# Changing a minibinder against a Lichtheimia glutaredoxin-like protein

Our target was a glutaredoxin-like protein from Lichtheimia: MASRAITLTLFSSSTCSLCTTAKDAILKVQKHYPFQLSVVDIHKPECPKEFADKYIFDIPVVHLNDQFLTQHRVKEDKLLDALKKYAATGVVNKIPS

We started from this minibinder: SWERIHQILRQFARNGGRGAERVFREILRIVERADDMSADELEIAISQMELALVSLPGLSRIARRLIRRIRRELRRQLRRVLQ

Backbone model:
Amino acid sequence: MASRAITLTLFSSSTCSLCTTAKDAILKVQKHYPFQLSVVDIHKPECPKEFADKYIFDIPVVHLNDQFLTQHRVKEDKLLDALKKYAATGVVNKIPS
Amino acid sequence: SWERIHQILRQFARNGGRGAERVFREILRIVERADDMSADELEIAISQMELALVSLPGLSRIARRLIRRIRRELRRQLRRVLQ
């Protein structure tokens, strides 16, 4: 079987303090587990309007391969567990906040 | 204090239009739970008030003042929980 490629998308804003903390947690996990990280500012035009409108009140929001994973906080241990489960099963297990 | 805020928020949730209505309903849920929130939940709620103030440019002055008051009350509650 081909290995599953993983991209995490962090929906964020430059003025969002929780977003900075979440990004730092994701980067720490990335040191130990391979994936690509895409950071999207919901206030910039390259963010699809659907997500800008949907997540305006909920950032930071993390998608795993275009599926919702978690919001508000990123816990390093929970993120790592979800990544391992996705690699093994192809299923995204949403992380409670 | 919270009771008057509830009344005003229900009015804004009904009359606020598409994007604002959802946000005001979420703010109402926060206010309803505020006395029972943990410190972590309160920090998230405070961040949500800050996001509403930055991200919703069409808010009236009255709505902005209300959100700032809610943020202030959530900060007071957070201090109480942390003591």
């Amino acid at each position: 079987m081909a290995s599953r490629a993983i991209t995490l998308t962090l929906f964020s804003s430059s003025t969002c303090s929780l977003c900075t903390t979440a990004k730092d947690a994701i980067l720490k996990v990335q040191k130990h587990y391979p994936f690509q990280l895409s950071v999207v500012d919901i206030h910039k035009p390259e963010c699809p309007k659907e997500f800008a409108d949907k997540y305006i009140f909920d950032i930071p929001v993390v998608h795993l391969n275009d599926q919702f994973l978690t919001q508000h906080r990123v816990k390093e241990d929970k993120l790592l567990d979800a990544l391992k489960k996705y690699a093994a099963t192809g299923v995204v297990n949403k992380i409670p906040s | 204090s919270w009771e008057r805020i509830h009344q005003i928020l229900r009015q804004f949730a009904r009359n606020g239009g598409r994007g604002a209505e959802r946000v005001f309903r979420e703010i109402l849920r926060i206010v309803e739970r505020a006395d029972d929130m943990s410190a972590d939940e309160l920090e998230i709620a405070i961040s949500q008030m800050e996001l509403a103030l930055v991200s919703l440019p069409g808010l009236s002055r009255i709505a902005r003042r209300l959100i700032r008051r809610i943020r202030r009350e959530l900060r007071r509650q957070l201090r109480r929980v942390l003591q």

The structures and binding effects here were all computed, so experiments might show something different.

## V23I+S55E

Let's begin with V23I+S55E, whose predicted binding was stronger than that of the starting design. Binder position 23 lay against the target's F57 either way. On helix 3, the glutamate kept serine's hydrogen bond to target H43 and added bonds to S13 and T15. A carboxylate plausibly suited those hydroxyl-bearing residues, though either change could have helped. This mutant became our baseline.

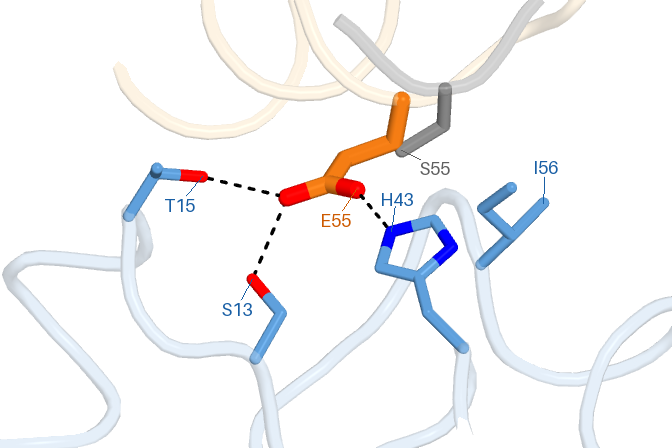
S55E near target S13, T15, H43 and I56, with the old side chain gray, the new one orange and target residues blue. In every panel, a dashed line is a polar contact in that particular model; a bond that most other predictions lack is treated as absent in the text.

## R22K+E26Q+E43L+E55S

Judged against the baseline, this mutant's modelled hold was far looser. Binder K22 lost arginine's hydrogen bond to the backbone of target D53, and binder Q26 only grazed the target. Leucine could not maintain the salt bridge to target R73, while serine gave up the bonds to target S13, T15 and H43. We kept the baseline.

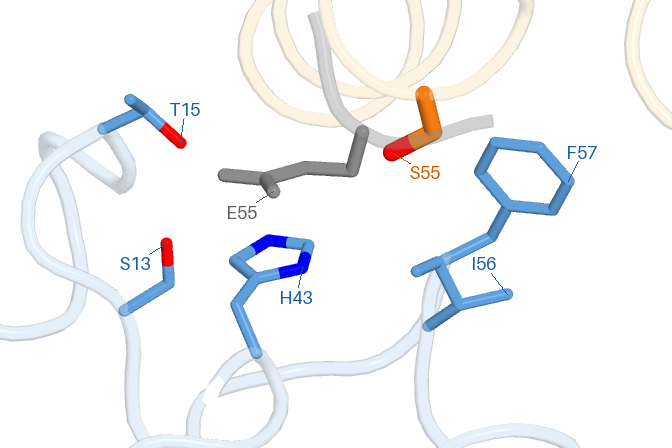
E55S beside target S13, T15, H43 and I56.

## R22E+I44L

Given R22E+I44L, predicted binding dropped sharply. In the baseline, R22 had bonded to the backbone of target D53, and binder I44 had rested on target H72 and R73. The mutant could not be placed reliably, so repulsion between the new glutamate and target D53 remained a guess. Neither change stayed.

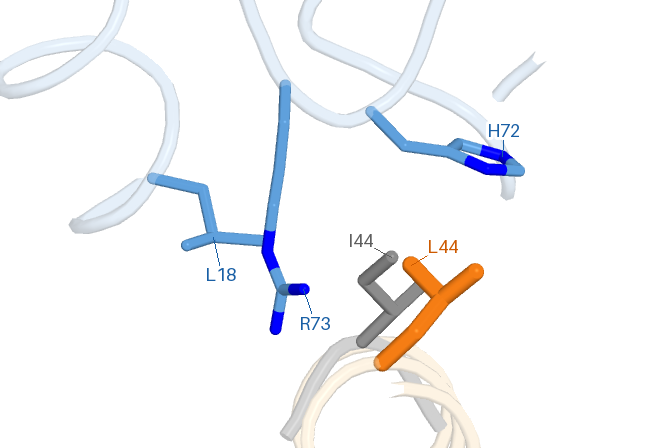
I44L with target L18, H72 and R73.

## Q48N+L51V

The binder with Q48N+L51V was predicted to outbind the baseline. The shorter amide on helix 3 bonded to the backbone of target D58 and I59, where glutamine had bonded to D58 and the F57 backbone. Valine traded leucine's contact with target I59 for C16. Perhaps shorter side chains fitted more snugly, even though binder E55 lost its bonds to target S13 and H43. We carried both changes forward.

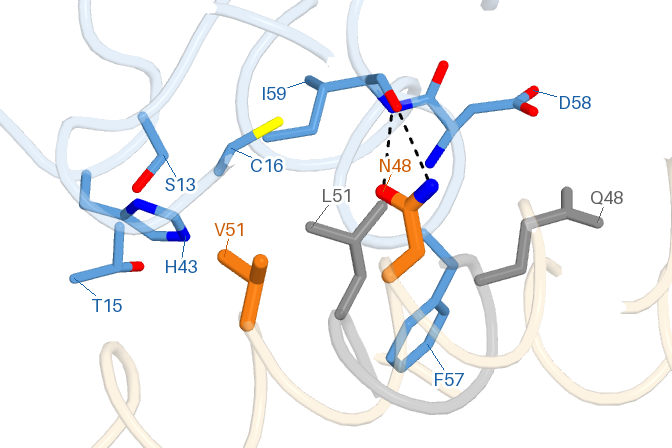
Q48N+L51V among target C16, F57, D58 and I59.

## I23V+E55S

What followed from I23V+E55S? Computed binding worsened greatly. On helix 2, valine still touched target F57 but no longer I56, and on helix 3, serine bonded to target H43 in place of T15. Binder R22 also lost its salt bridge to target D53. This reversal suggested that our first pair of changes still mattered, and I23 and E55 stayed in the binder.

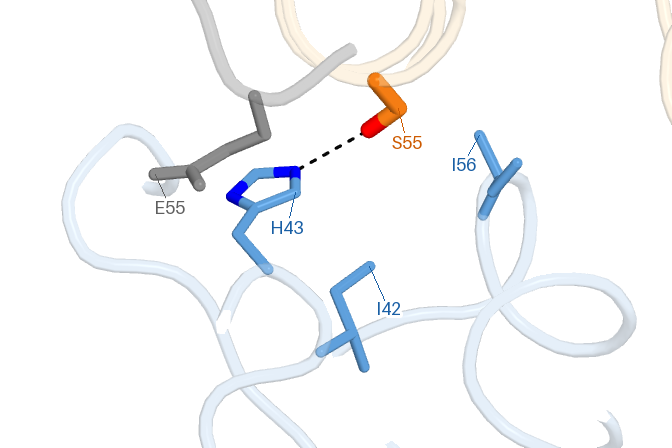
E55S near target I42, H43 and I56, with the old binder laid onto the new pose.

## I44M+E55H

Next the binder was altered by I44M+E55H, and its predicted grip loosened severely. Isoleucine had sat against target L18 and H72, and glutamate had bonded to target T15. No trustworthy arrangement of the complex emerged, leaving no new contacts to explain the loss. The baseline stood.

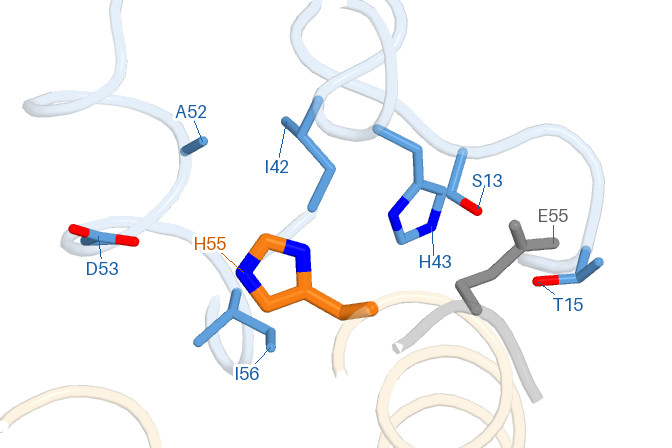
E55H with target S13, T15, H43 and I56.

## D40S+E55S

For D40S+E55S, expected binding was much weaker than the baseline's. At binder position 40, a salt bridge to target R73 gave way to hydrogen bonding, while serine at 55 lost the bond to target T15. The binder shifted, and its I30 left target F57. The two acids may have anchored opposite ends of helix 3, and we retained both.

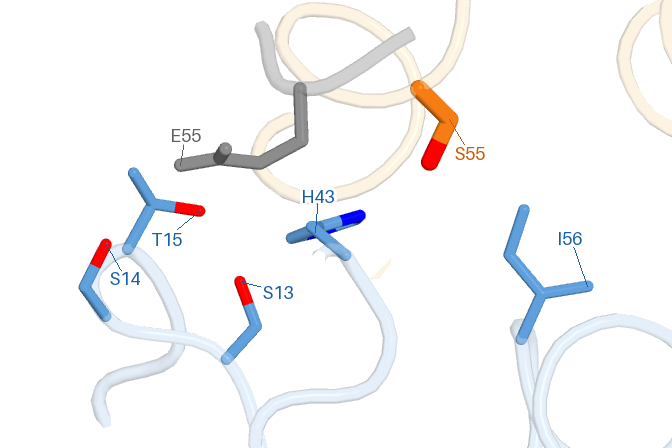
E55S alongside target S13, S14, T15 and H43.

## R22E+D40E+I44L+E55R

Beside the baseline, this mutant had a far looser computed hold. Binder E40 and L44 preserved the old contacts, but E22 lost the salt bridge to target D53. The new arginine paired with that aspartate instead, and the bond to target T15 disappeared. The binder settled differently, with its I23 and E26 off target F57. The charge reversals probably drove that shift, and we kept none of these changes.

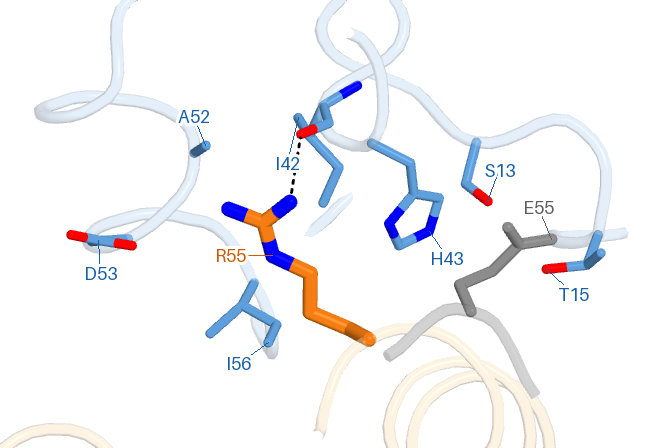
E55R amid target T15, H43, D53 and I56.

## M49L+I67E

With M49L+I67E, modelled binding fell steeply. Binder M49 on helix 3 and I67 on helix 4 had both pressed against target F57, and neither replacement made lasting contact with the target. The likely cost was a disrupted hydrophobic pocket around that ring, where a charge would be unwelcome. We set this mutant aside.

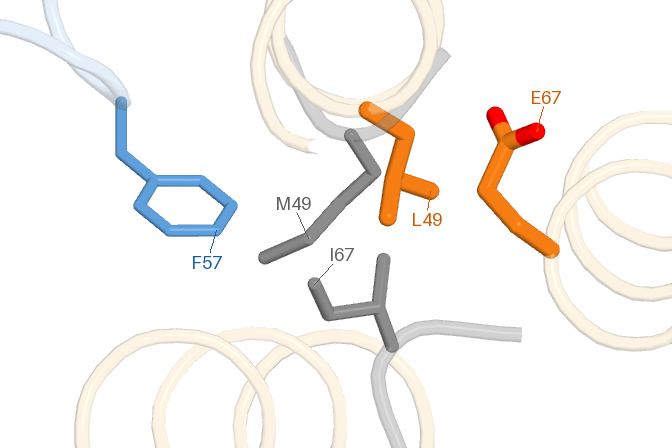
M49L+I67E around target F57.

## E26R+I27L+A45Y+V54A

This mutant outbound the baseline in the predictions. On helix 2, R26 hydrogen-bonded to the backbone of target K54 while lying against F57. On helix 3, tyrosine reached target D58 with a hydrogen bond, where alanine had made no stable contact. Binder L27 still met target F57, and binder position 54 still only brushed target T15. The new bonds offered a plausible explanation, although no change was tested alone. All four entered the baseline.

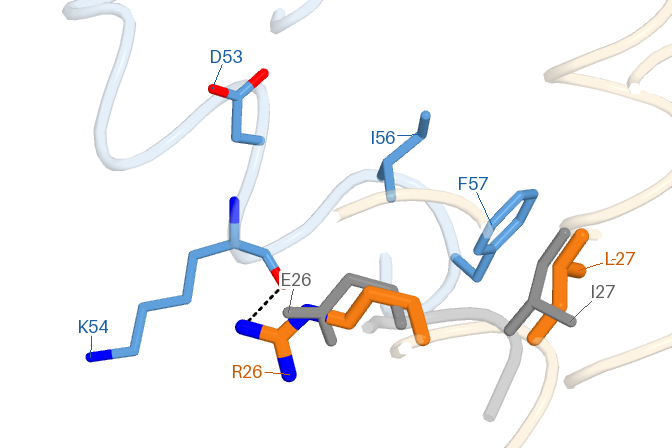
E26R+I27L beside target D53, K54, I56 and F57.

## A54K+E55D

As for A54K+E55D, predicted binding held about level. The binder's new lysine leaned on target T15. Aspartate kept glutamate's bonds to target S14 and T15, adding others to their backbone and to S13, while binder R26 lost its backbone bond to target K54. A richer network brought no clear gain, so the baseline remained.

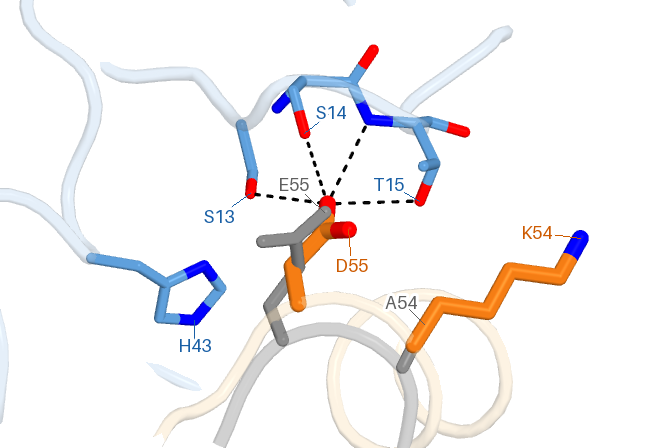
A54K+E55D with target S13, S14, T15 and H43.

## R26A+N48K

The binder then received R26A+N48K, which greatly loosened its modelled grip. Alanine touched target F57 but let go of K54. The new lysine still bonded to the backbone of target I59, but no longer to that of D58, and binder E43 lost its salt bridge to target R73. These polar losses probably added up, and we dropped both changes.

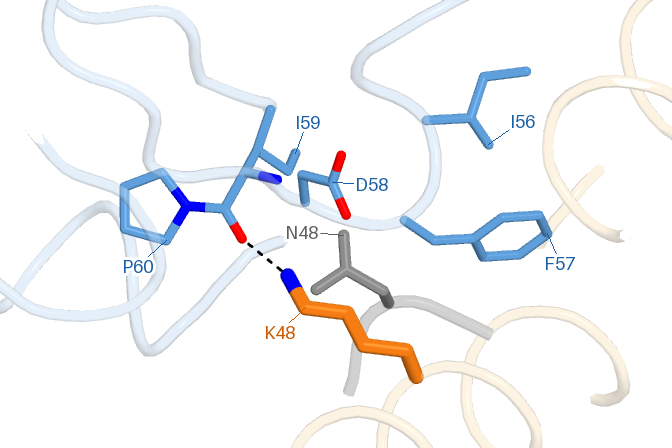
N48K against target F57, D58 and I59.

## I23L+N48Y+V51H+E55N

Here predicted binding was far weaker than the baseline's. Tyrosine preserved the backbone bonds to target D58 and I59, and histidine bonded to target S13 and H43. But leucine lost target I56, asparagine lost target S14, and binder R26 and Y45 both lost their hydrogen bonds. The bulkier rings may have disturbed the surrounding fit. Nothing carried forward.

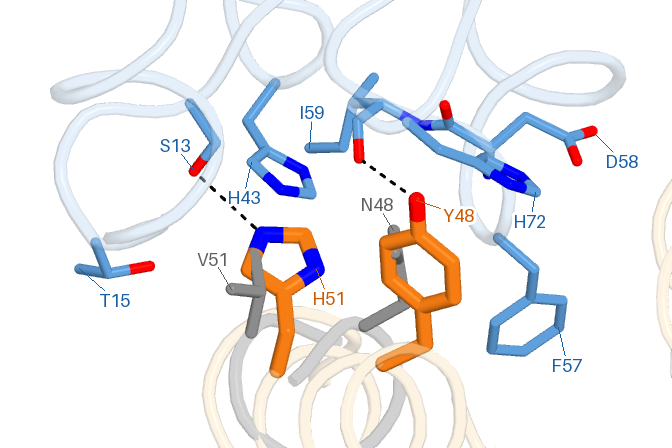
N48Y+V51H among target S13, H43, F57, D58, I59 and H72.

## I30M+I44K

Compared with the baseline, I30M+I44K had a looser expected hold. Methionine maintained the contact with target F57. Lysine gained a salt bridge to target D58 and a hydrogen bond to Q71, but gave up L18. Perhaps those bonds could not repay the cost of partly burying a charge. Both isoleucines stayed.

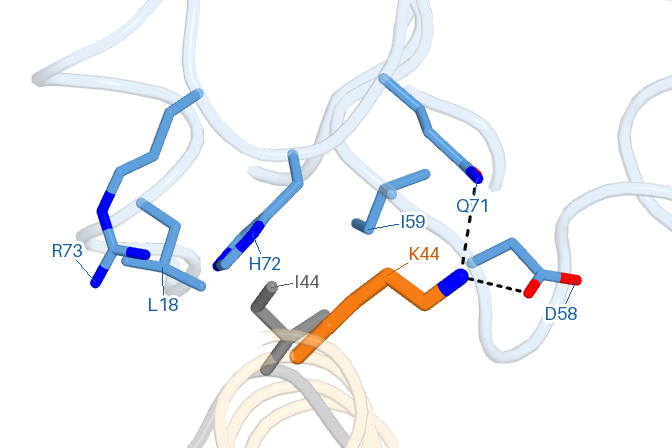
I44K near target L18, D58, Q71 and H72.

## S47A+E55D

Given S47A+E55D, computed binding stayed roughly level. Alanine touched target L18 just as serine had, suggesting that the hydroxyl was dispensable. Aspartate again bonded to target S13, S14 and T15, apparently serving about as well as glutamate. We left the baseline unchanged.

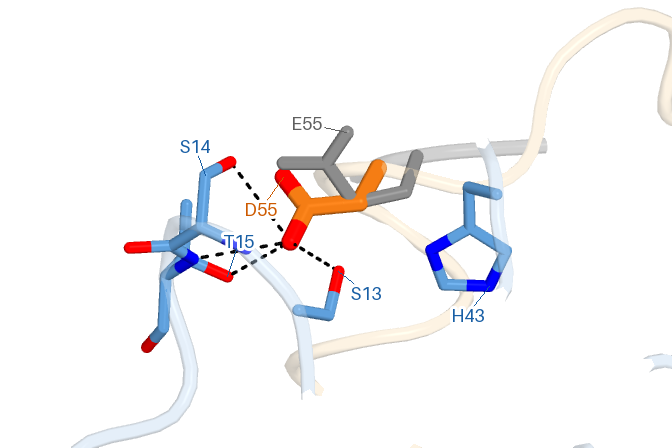
E55D beside target S13, S14, T15 and H43.

## M49K+V51I

The binder with M49K+V51I was predicted to underperform the baseline by a wide margin. Methionine had contacted target F57, and valine target C16. The mutant's placement was too uncertain to read contacts from, though a charge beside that phenylalanine was a reasonable suspect. Neither change was kept.

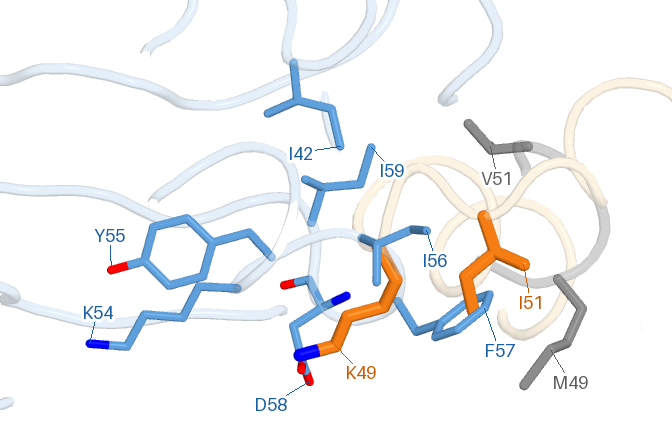
M49K+V51I near target I56, F57, D58 and I59, with the mutant laid onto the earlier design's pose.

## V23I+E26R+I27L+A45Y+Q48N+L51V+V54A+S55E

So where did we end up? The best design carried these eight changes, had a confidently modelled interface, and was predicted to bind far better than the start.

Its sequence was: SWERIHQILRQFARNGGRGAERIFRRLLRIVERADDMSADELEIYISNMEVALAELPGLSRIARRLIRRIRRELRRQLRRVLQ

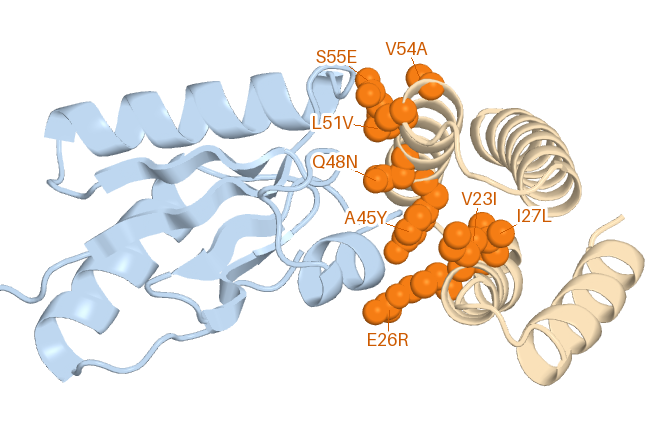
The whole final complex, with the target pale blue, the binder pale orange and side chains that differ from the start as orange spheres.

What did this target want? Because changes always came in groups, the preferences at single positions were inferences. The predictions favored a hydrophobic pocket around target F57, built from binder I23, L27, I30, M49, A52 and I67, with binder I44 covering target L18 and H72.

Around that core, they favored acids at both ends of helix 3: binder D40 and E43 facing target R73, and glutamate or aspartate at binder position 55 facing the target's S13 to T15 loop. Binder R22 and R26 suited target D53 and K54, and binder Y45 supplied a hydroxyl to target D58. Compact binder residues fitted the middle, with N48 against the backbone of target D58 and I59, and binder V51 against target C16.

The predictions went against mutants that put a charge at binder position 44, 49 or 67, removed the acid at 40, 43 or 55, replaced the arginine at 22 or 26, or enlarged N48 and V51. Extra hydrogen bonds alone did not ensure better predicted binding, and the favored designs made theirs while keeping target F57 enclosed.